The starting design is a nanobody that sits against loops and one helix residue of its target, a bacterial Kazal-like domain-containing protein. All structures and binding effects described here are computed, not measured.

Target sequence: MDQDIADDEIEYIIHSFDPDCIDESKIRDDACIKIYEPVCGCDGKTYPNSCIADISGVVKWTDGECK

Starting nanobody: QVQLQESGGGLVQAGGSLRLSCAASGGISSLNYMAWFRQAPGKAREFAAGIEIASGRKDYEDSVKGRFTISRDNAKNTMYLQMNSLKPEDTAVYYCAAAAEITIPNGEGFYKIDYWGKGTQVTVSS

The predicted pose of the binder on its target:
């Protein structure tokens, strides 16, 4: 039995994300400040600050860590 | 406990320069990072510039790059912010900040600010 993630499981994981949350055209390899001021992205992930969220392609977030 | 004391604020005309100082005292051997934040009237306090104490690596907010220079004199435990080509938009209370702790989400170290100064007013007239 193949122990790797099946294509259906990968597709399910991808479709569980909000496809409008990540704008792939905004993903970039820029440096960010290393100040911890966490935000909760619309993808349900906690980012260390808004700069990291922004270069990760996240289009919307709220202040603070995700629950 | 660390104490931070800012000085050097004041009134300056647009295009002018100011140099801010922040003297640190107390348990300063634990500090890893020092920074300047600023708060304009009616706005949230925001990062302006920072410096890693061990490496001397410097960070700048985009709107101040090329105009502001952060530096630190380790012998005097004093951080400076040289502010050139000042604009009315730079008007704010400037706060010295310092971190003694590193938060490491995803394997990268991030600094949580533990100590704040009382702030010094910078006013840039047009």
């Amino acid at each position: 039995m193949d122990q790797d993630i099946a294509d259906d499981e990968i597709e399910y994981i991808i479709h569980s994300f909000d496809p409008d949350c990540i704008d792939e055209s905004k993903i970039r390899d820029d440096a960010c400040i290393k100040i911890y001021e966490p935000v909760c992205g619309c993808d349900g992930k906690t980012y260390p600050n808004s700069c990291i969220a922004d270069i990760s392609g996240v289009v919307k977030w709220t202040d603070g860590e995700c629950k | 406990q660390v104490q931070l004391q800012e000085s050097g604020g004041g009134l300056v005309q647009a295009g002018g320069s100011l140099r801010l100082s922040c003297a640190a005292s107390g348990g300063i051997s634990s500090l890893n990072y020092m920074a300047w934040f600023r708060q304009a009237p009616g706005k949230a306090r925001e990062f302006a510039a920072g410096i890693e104490i061990a490496s001397g690596r410097k960070d700048y907010e985009d709107s101040v790059k090329g105009r502001f220079t952060i530096s630190r004199d380790n012998a005097k435990n004093t951080m400076y912010l040289q502010m050139n080509s000042l604009k009315p938009e730079d008007t704010a209370v400037y706060y010295c900040a310092a971190a003694a702790e590193i938060t490491i989400p995803n394997g990268e170290g991030f600094y949580k600010i533990d100590y704040w100064g009382k702030g010094t007013q910078v006013t840039v007239s047009s």

Numbering runs sequentially along each chain and follows no antibody scheme. In the binder's CDR3, Phe110 rests against target Lys34, Ile35, Tyr36, Pro48 and the helix residue Ile52. Binder Tyr111 forms backbone-to-backbone hydrogen bonds with target Lys34 and Tyr36 and leans on that lysine, which also makes a salt bridge with binder Glu108. Binder Thr103 and Pro105 meet target Tyr36, the proline also reaching Pro48. Outside CDR3, binder Tyr33 (CDR1) covers target Ile35, and framework Phe47 covers target Ile33 and Ile35.

Each step mutates the template, the best design so far, and is compared with it.

## Step 1

Does Gly109Tyr + Phe110Asn + Ile113Asp reduce binding to the target?

Prediction: Yes, it reduces it greatly. In the template, Gly109 and Ile113 only graze target Lys34 and Ile35 respectively, while Phe110 packs broadly. The variant has no reliably modelled position on the target. Losing the ring is a plausible cause, but this step cannot separate the mutations.

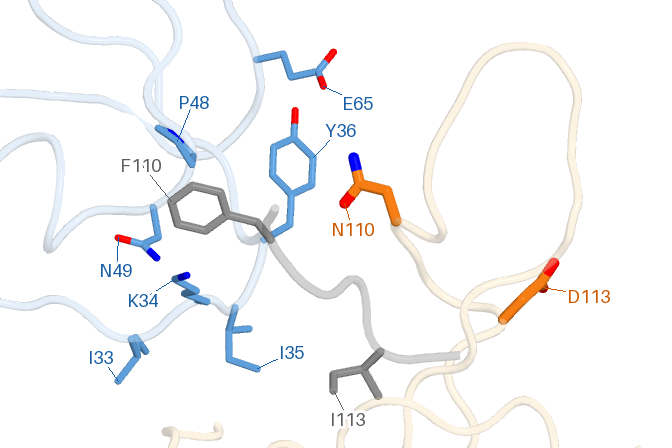
Phe110Asn and Ile113Asp are overlaid on the template's pose near target Lys34, Ile35, Tyr36 and Pro48, with old side chains gray, new ones orange and target residues blue. Dashes in these pictures mark polar contacts in a single prediction; the discussion ignores those that don't recur across predictions.

## Step 2

If Tyr33Gly + Asp59Pro + Tyr111Gln went into the binder, would the complex be more or less stable?

Prediction: Much less stable, with no dependable binding geometry. Glycine removes the ring covering target Ile35, and proline constrains CDR2 where Asp59 brushes target Ile33 and Lys34. Glutamine replaces the tyrosine whose backbone pairs with the target loop. Any of these could contribute.

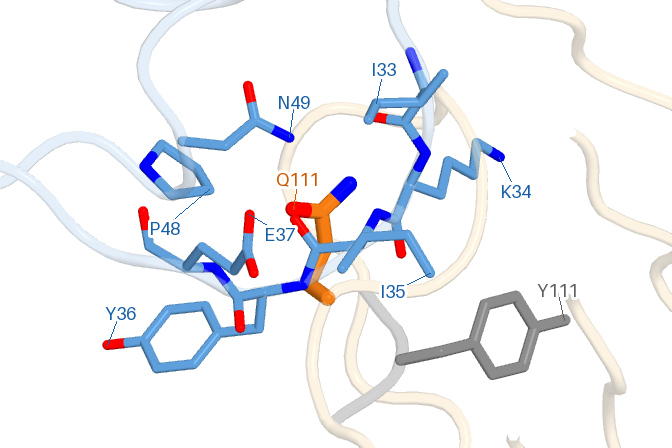
Tyr111Gln is overlaid on the template's pose beside target Lys34, Ile35 and Tyr36.

## Step 3

What is the verdict on Phe110Gln: tighter, looser or the same binding?

Prediction: Far looser. Phenylalanine offers a flat, nonpolar face to target Lys34, Ile35, Tyr36, Pro48 and Ile52, and with glutamine the binder cannot be placed confidently. This mutation alone is enough, probably because a flexible, polar amide is a poor partner for a largely hydrophobic patch.

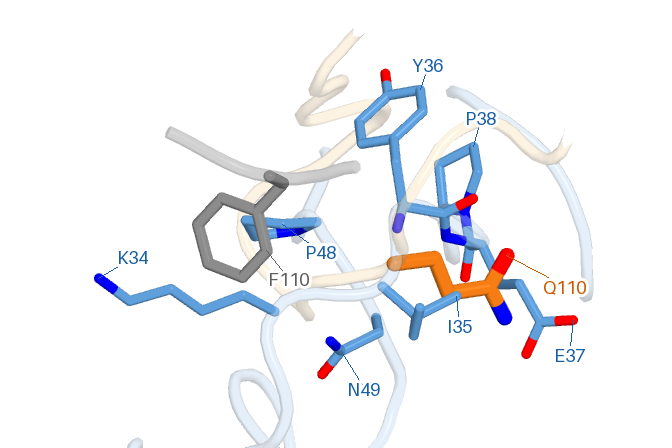
Phe110Gln is superimposed on the template's pose near target Lys34, Tyr36 and Pro48.

## Step 4

Is binding lower or higher after Tyr33Met + Thr103Val + Phe110Glu?

Prediction: Much lower, and no convincing complex emerges. Methionine replaces the ring on target Ile35, and valine removes a hydroxyl beside target Tyr36. Glutamate is the likeliest culprit, since burying a charge where Phe110 sits would be costly, though it is not isolated here.

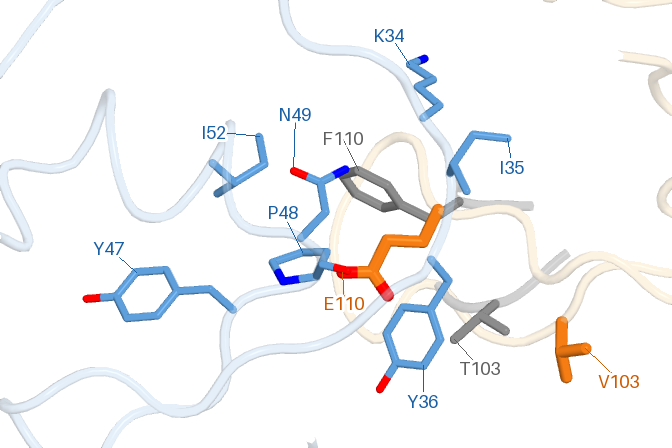
Phe110Glu and Thr103Val are overlaid on the template's pose near target Tyr36, Pro48 and Ile52.

## Step 5

Does Met34Leu + Thr103Glu + Gly109Asp reduce binding to the target?

Prediction: No, binding roughly holds, and the template stays unchanged. Binder residue 34 has no lasting target contact in either form. Glu103 lies against target Tyr36 as threonine does, perhaps through its methylene groups, and Asp109 skims target Lys34 as glycine does. The added acids form no new salt bridge.

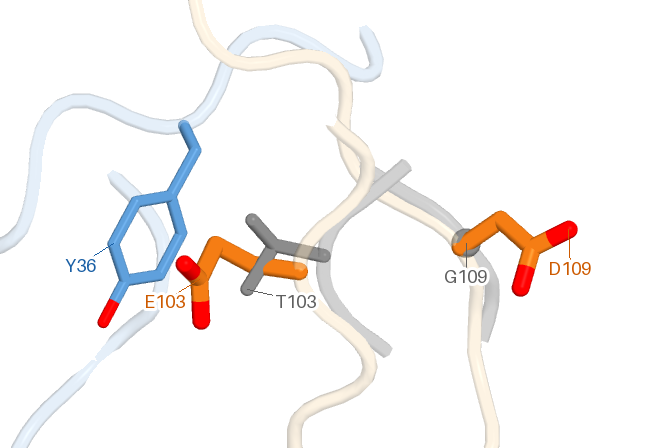
Thr103Glu and Gly109Asp appear with target Tyr36.

## Step 6

If Phe110Asn alone went into the binder, would the complex be more or less stable?

Prediction: Far less stable. The ring's packing across the target loops and Ile52 gives way to an uncertain placement. Asparagine is probably too short and polar to substitute. This mutation could account for step 1 by itself, although that does not show its companions there to be harmless.

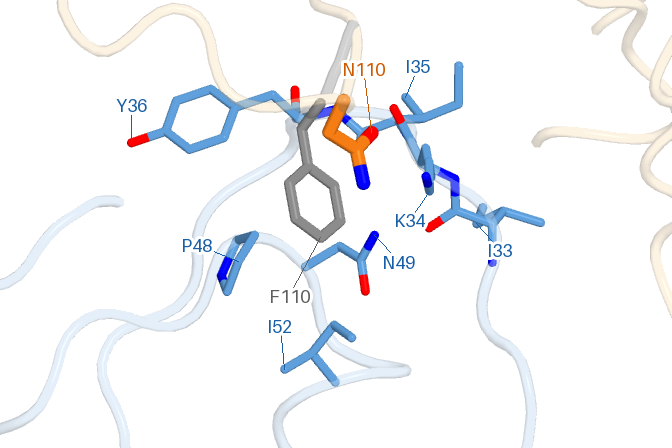
Phe110Asn is laid over the template's pose among target Lys34, Tyr36, Pro48 and Ile52.

## Step 7

What is the verdict on Thr103Leu + Tyr111Gln + Lys112Tyr: tighter, looser or the same?

Prediction: Much looser, with no trustworthy pose. In the template, Thr103 packs against target Tyr36 and Lys112 just reaches it. Tyr111Gln, shared with step 2, is a suspect but is not isolated. Glutamine can make the same backbone hydrogen bonds, so any harm may come from losing a ring that positions them.

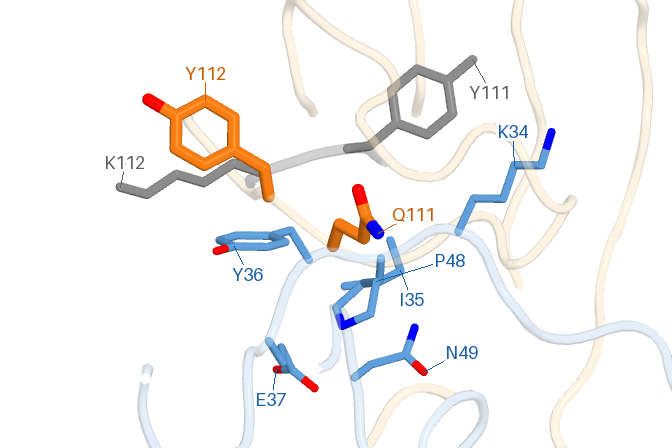
Tyr111Gln and Lys112Tyr are overlaid on the template's pose near target Lys34, Tyr36 and Glu37.

## Step 8

Is binding lower or higher after Ile113Gln?

Prediction: Higher, and this variant becomes the template. Binder residue 113 only grazes target Ile35 before and after, but contacts change elsewhere. Binder Ile102 gains packing against target Tyr36, and Ile104 against Tyr36 and Pro48. Meanwhile binder Thr103 loses its packing with target Tyr36, and Phe110 with target Ile35. Glutamine may act indirectly, letting CDR3 settle with more hydrophobic side chains facing the target's rings.

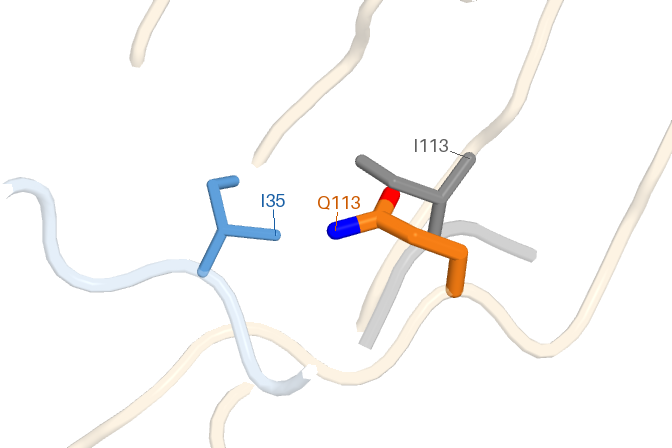
Ile113Gln appears beside target Ile35.

## Step 9

Does Ile28Thr + Asn32Asp + Asn106Ser reduce binding to the target?

Prediction: No, it increases it, and all three mutations join the template. Positions 28 and 32 in CDR1 and 106 in CDR3 make no persistent target contact before or after, so the contacts do not explain the gain.

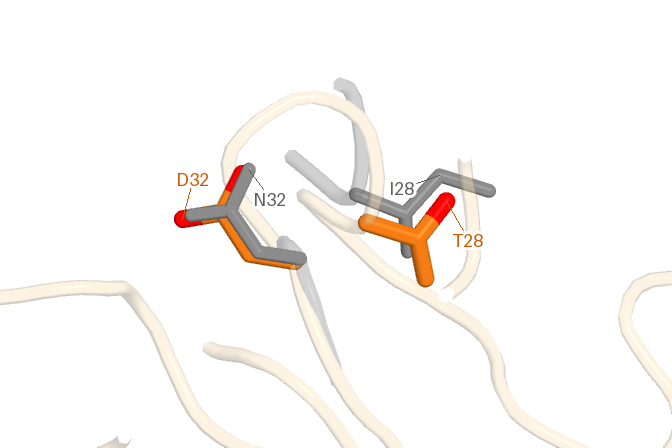
Ile28Thr and Asn32Asp are shown, with no target residue near enough to draw.

## Step 10

If Phe110Glu went into the binder, would the complex be more or less stable?

Prediction: Much less stable. Phe110 now rests on target Lys34, Tyr36, Pro48 and Ile52, and the variant finds no reliable fit. Although glutamate could in principle pair with the lysine, that apparently cannot repay the lost packing and the cost of stripping water from a carboxylate.

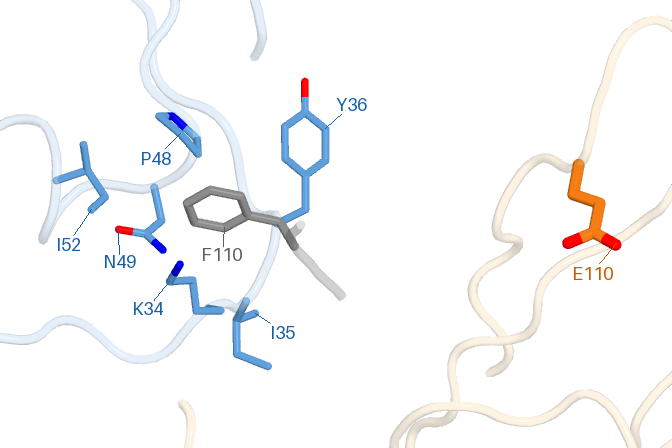
Phe110Glu is superimposed on the template's pose among target Lys34, Tyr36, Pro48 and Ile52.

## Step 11

What is the verdict on Ala100Ile + Ile104Val + Asp114Glu: tighter, looser or the same?

Prediction: Tighter, and these CDR3 mutations are carried forward. Val104, one carbon smaller than isoleucine but still beta-branched, keeps the packing against target Tyr36 and Pro48. Binder residues 100 and 114 have no sustained target contact in either form. With the contacts unchanged, the source of the gain is unclear.

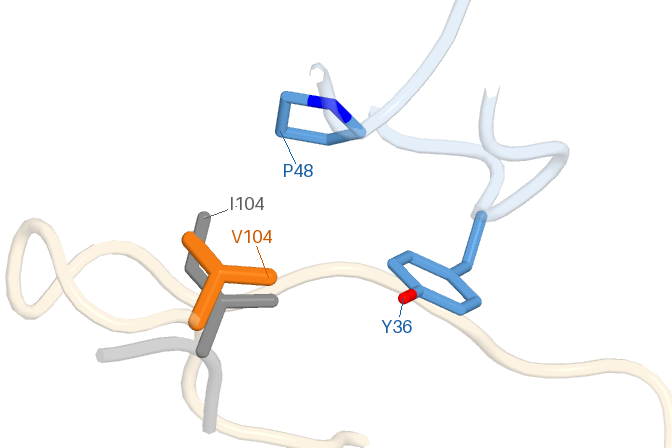
Ile104Val appears with target Tyr36 and Pro48.

## Step 12

Is binding lower or higher after Val104Leu + Gly109Leu + Phe110Leu?

Prediction: Far lower. Leu104 still meets target Tyr36 and Pro48, and Leu109, like glycine, only brushes target Lys34. Leu110 keeps target Lys34 and Pro48 but loses Tyr36 and Ile52. This suggests that position 110 needs the ring's reach as well as its hydrophobicity, though the other leucines may share the blame.

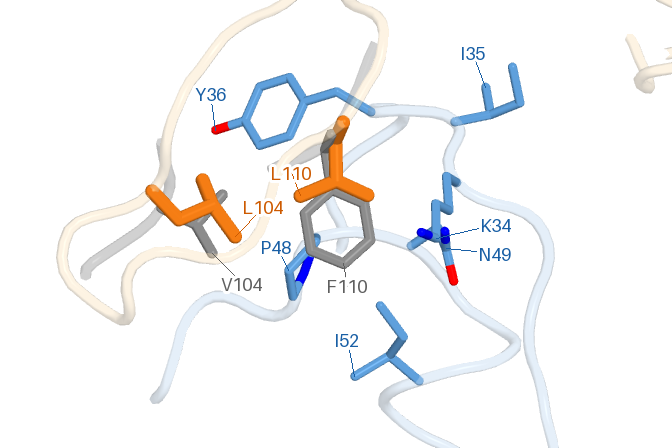
Phe110Leu and Val104Leu appear with target Lys34, Tyr36, Pro48 and Ile52.

## Step 13

Does Tyr111His reduce binding to the target?

Prediction: Yes, sharply. Tyr111 pairs its backbone with those of target Lys34 and Tyr36, whereas the histidine variant has no well-defined pose. The side chain therefore matters even though the hydrogen bonds belong to the main chain. A smaller, more polar ring may fail to hold this stretch of CDR3 in shape.

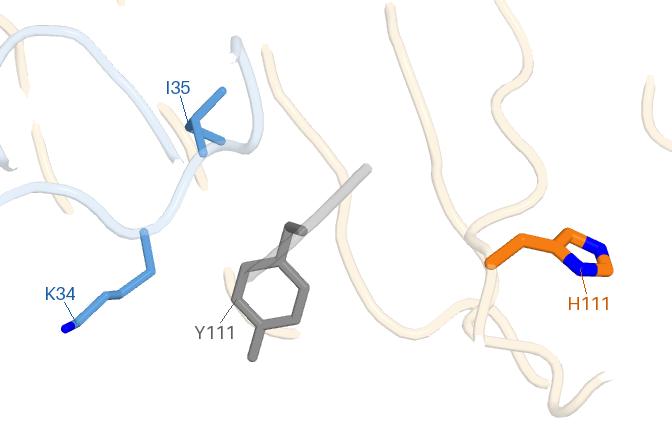
Tyr111His is laid over the template's pose beside target Lys34 and Ile35.

## Step 14

If Gly109Ala + Phe110Asp + Gln113Leu went into the binder, would the complex be more or less stable?

Prediction: Far less stable, and the binder's placement becomes uncertain. Gly109 and Gln113 make only glancing contact with target Lys34 and Ile35 respectively. Aspartate at 110 probably fails as glutamate does, by bringing charge to a nonpolar patch. Giving up the glutamine from step 8 may add to the loss.

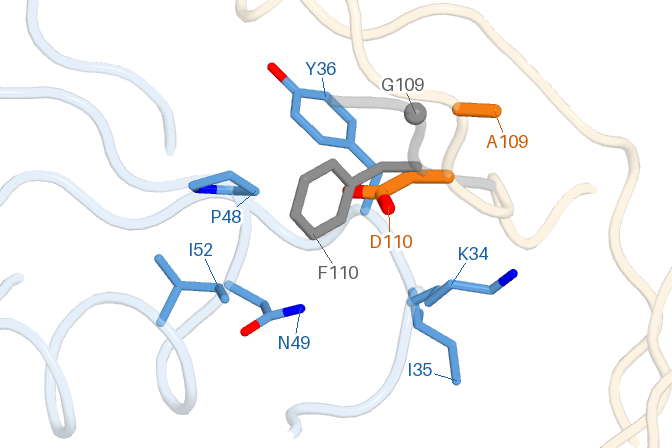
Phe110Asp and Gly109Ala appear with target Lys34, Tyr36, Pro48 and Ile52.

## Step 15

What is the verdict on Ala54Pro + Val104Ile + Glu114His: tighter, looser or the same?

Prediction: Looser. Restored Ile104 touches target Tyr36 and Pro48 just as valine does, and binder positions 54 (CDR2) and 114 still lack stable target contacts. The contacts leave the decline unexplained, although proline's rigidity or the lost negative charge could affect loop shape.

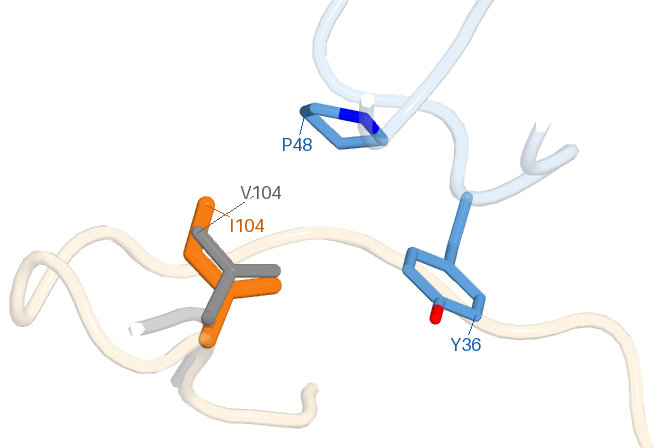
Val104Ile appears with target Tyr36 and Pro48.

## Step 16

Is binding lower or higher after Ile102Lys + Glu108Asp + Gly109Asn?

Prediction: Much lower, and the binder shifts on the target. Charged Lys102 loses isoleucine's packing against target Tyr36. Asp108 keeps glutamate's charge but loses the salt bridge to target Lys34, possibly because it is one methylene shorter. Asn109, like glycine, only skims that lysine. Either lost contact, or both, could underlie the drop.

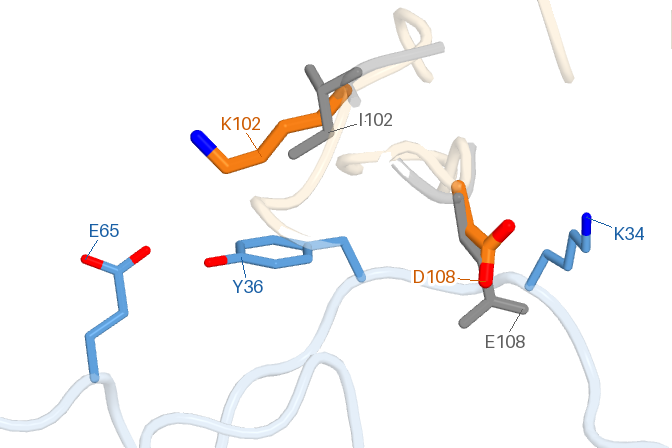
Ile102Lys and Glu108Asp appear with target Lys34, Tyr36 and Glu65.

## Step 17

Does Tyr33Leu reduce binding to the target?

Prediction: Yes, it reduces it greatly. Binder Tyr33 lies against target Ile35, which leucine hardly reaches. Binder Tyr111 regains packing with target Lys34, but that does not compensate. Leucine is hydrophobic, so the missing quality is probably the length and flat face of the tyrosine.

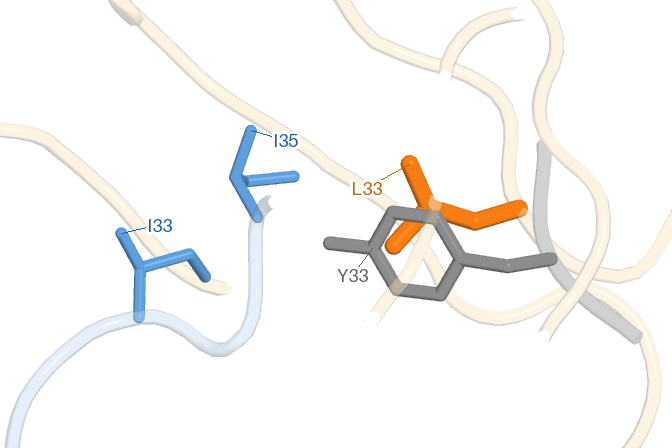
Binder Tyr33Leu appears with target Ile33 and Ile35.

## What the target wants

The best design comes from step 11 and is predicted to bind far better than the start, with a confidently modelled interface. It carries Ile28Thr + Asn32Asp + Ala100Ile + Ile104Val + Asn106Ser + Ile113Gln + Asp114Glu.

Final nanobody: QVQLQESGGGLVQAGGSLRLSCAASGGTSSLDYMAWFRQAPGKAREFAAGIEIASGRKDYEDSVKGRFTISRDNAKNTMYLQMNSLKPEDTAVYYCAAAIEITVPSGEGFYKQEYWGKGTQVTVSS

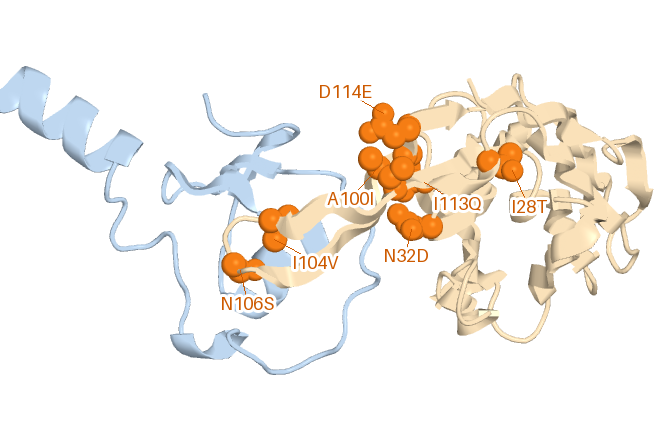
The whole final complex shows the target in pale blue and the binder in pale orange, with side chains that differ from the start as orange spheres.

The predictions favor a binder that grips the target loop from Ile33 to Tyr36, together with Pro48 and Ile52. The clearest preferences are for the binder's aromatic residues: Phe110 against target Lys34, Tyr36, Pro48 and Ile52, Tyr111 where the backbones pair, and Tyr33 over target Ile35.

Around these, the predictions favor branched hydrophobic side chains at binder positions 102 and 104 against target Tyr36, with 104 also on Pro48, and a glutamate at 108 to reach target Lys34. These positions change only in combinations, so their preferences are less certain. In the final model, binder Phe47 also packs against target Ile33 and Ile35, binder Asp59 against Ile33, and binder Lys112 against Tyr36.

The changes to avoid are polar or acidic residues at binder position 110, histidine at 111 and leucine at 33, and probably other small replacements for those rings. The predicted gains come from keeping the rings and adjusting positions around them, most clearly with glutamine at 113.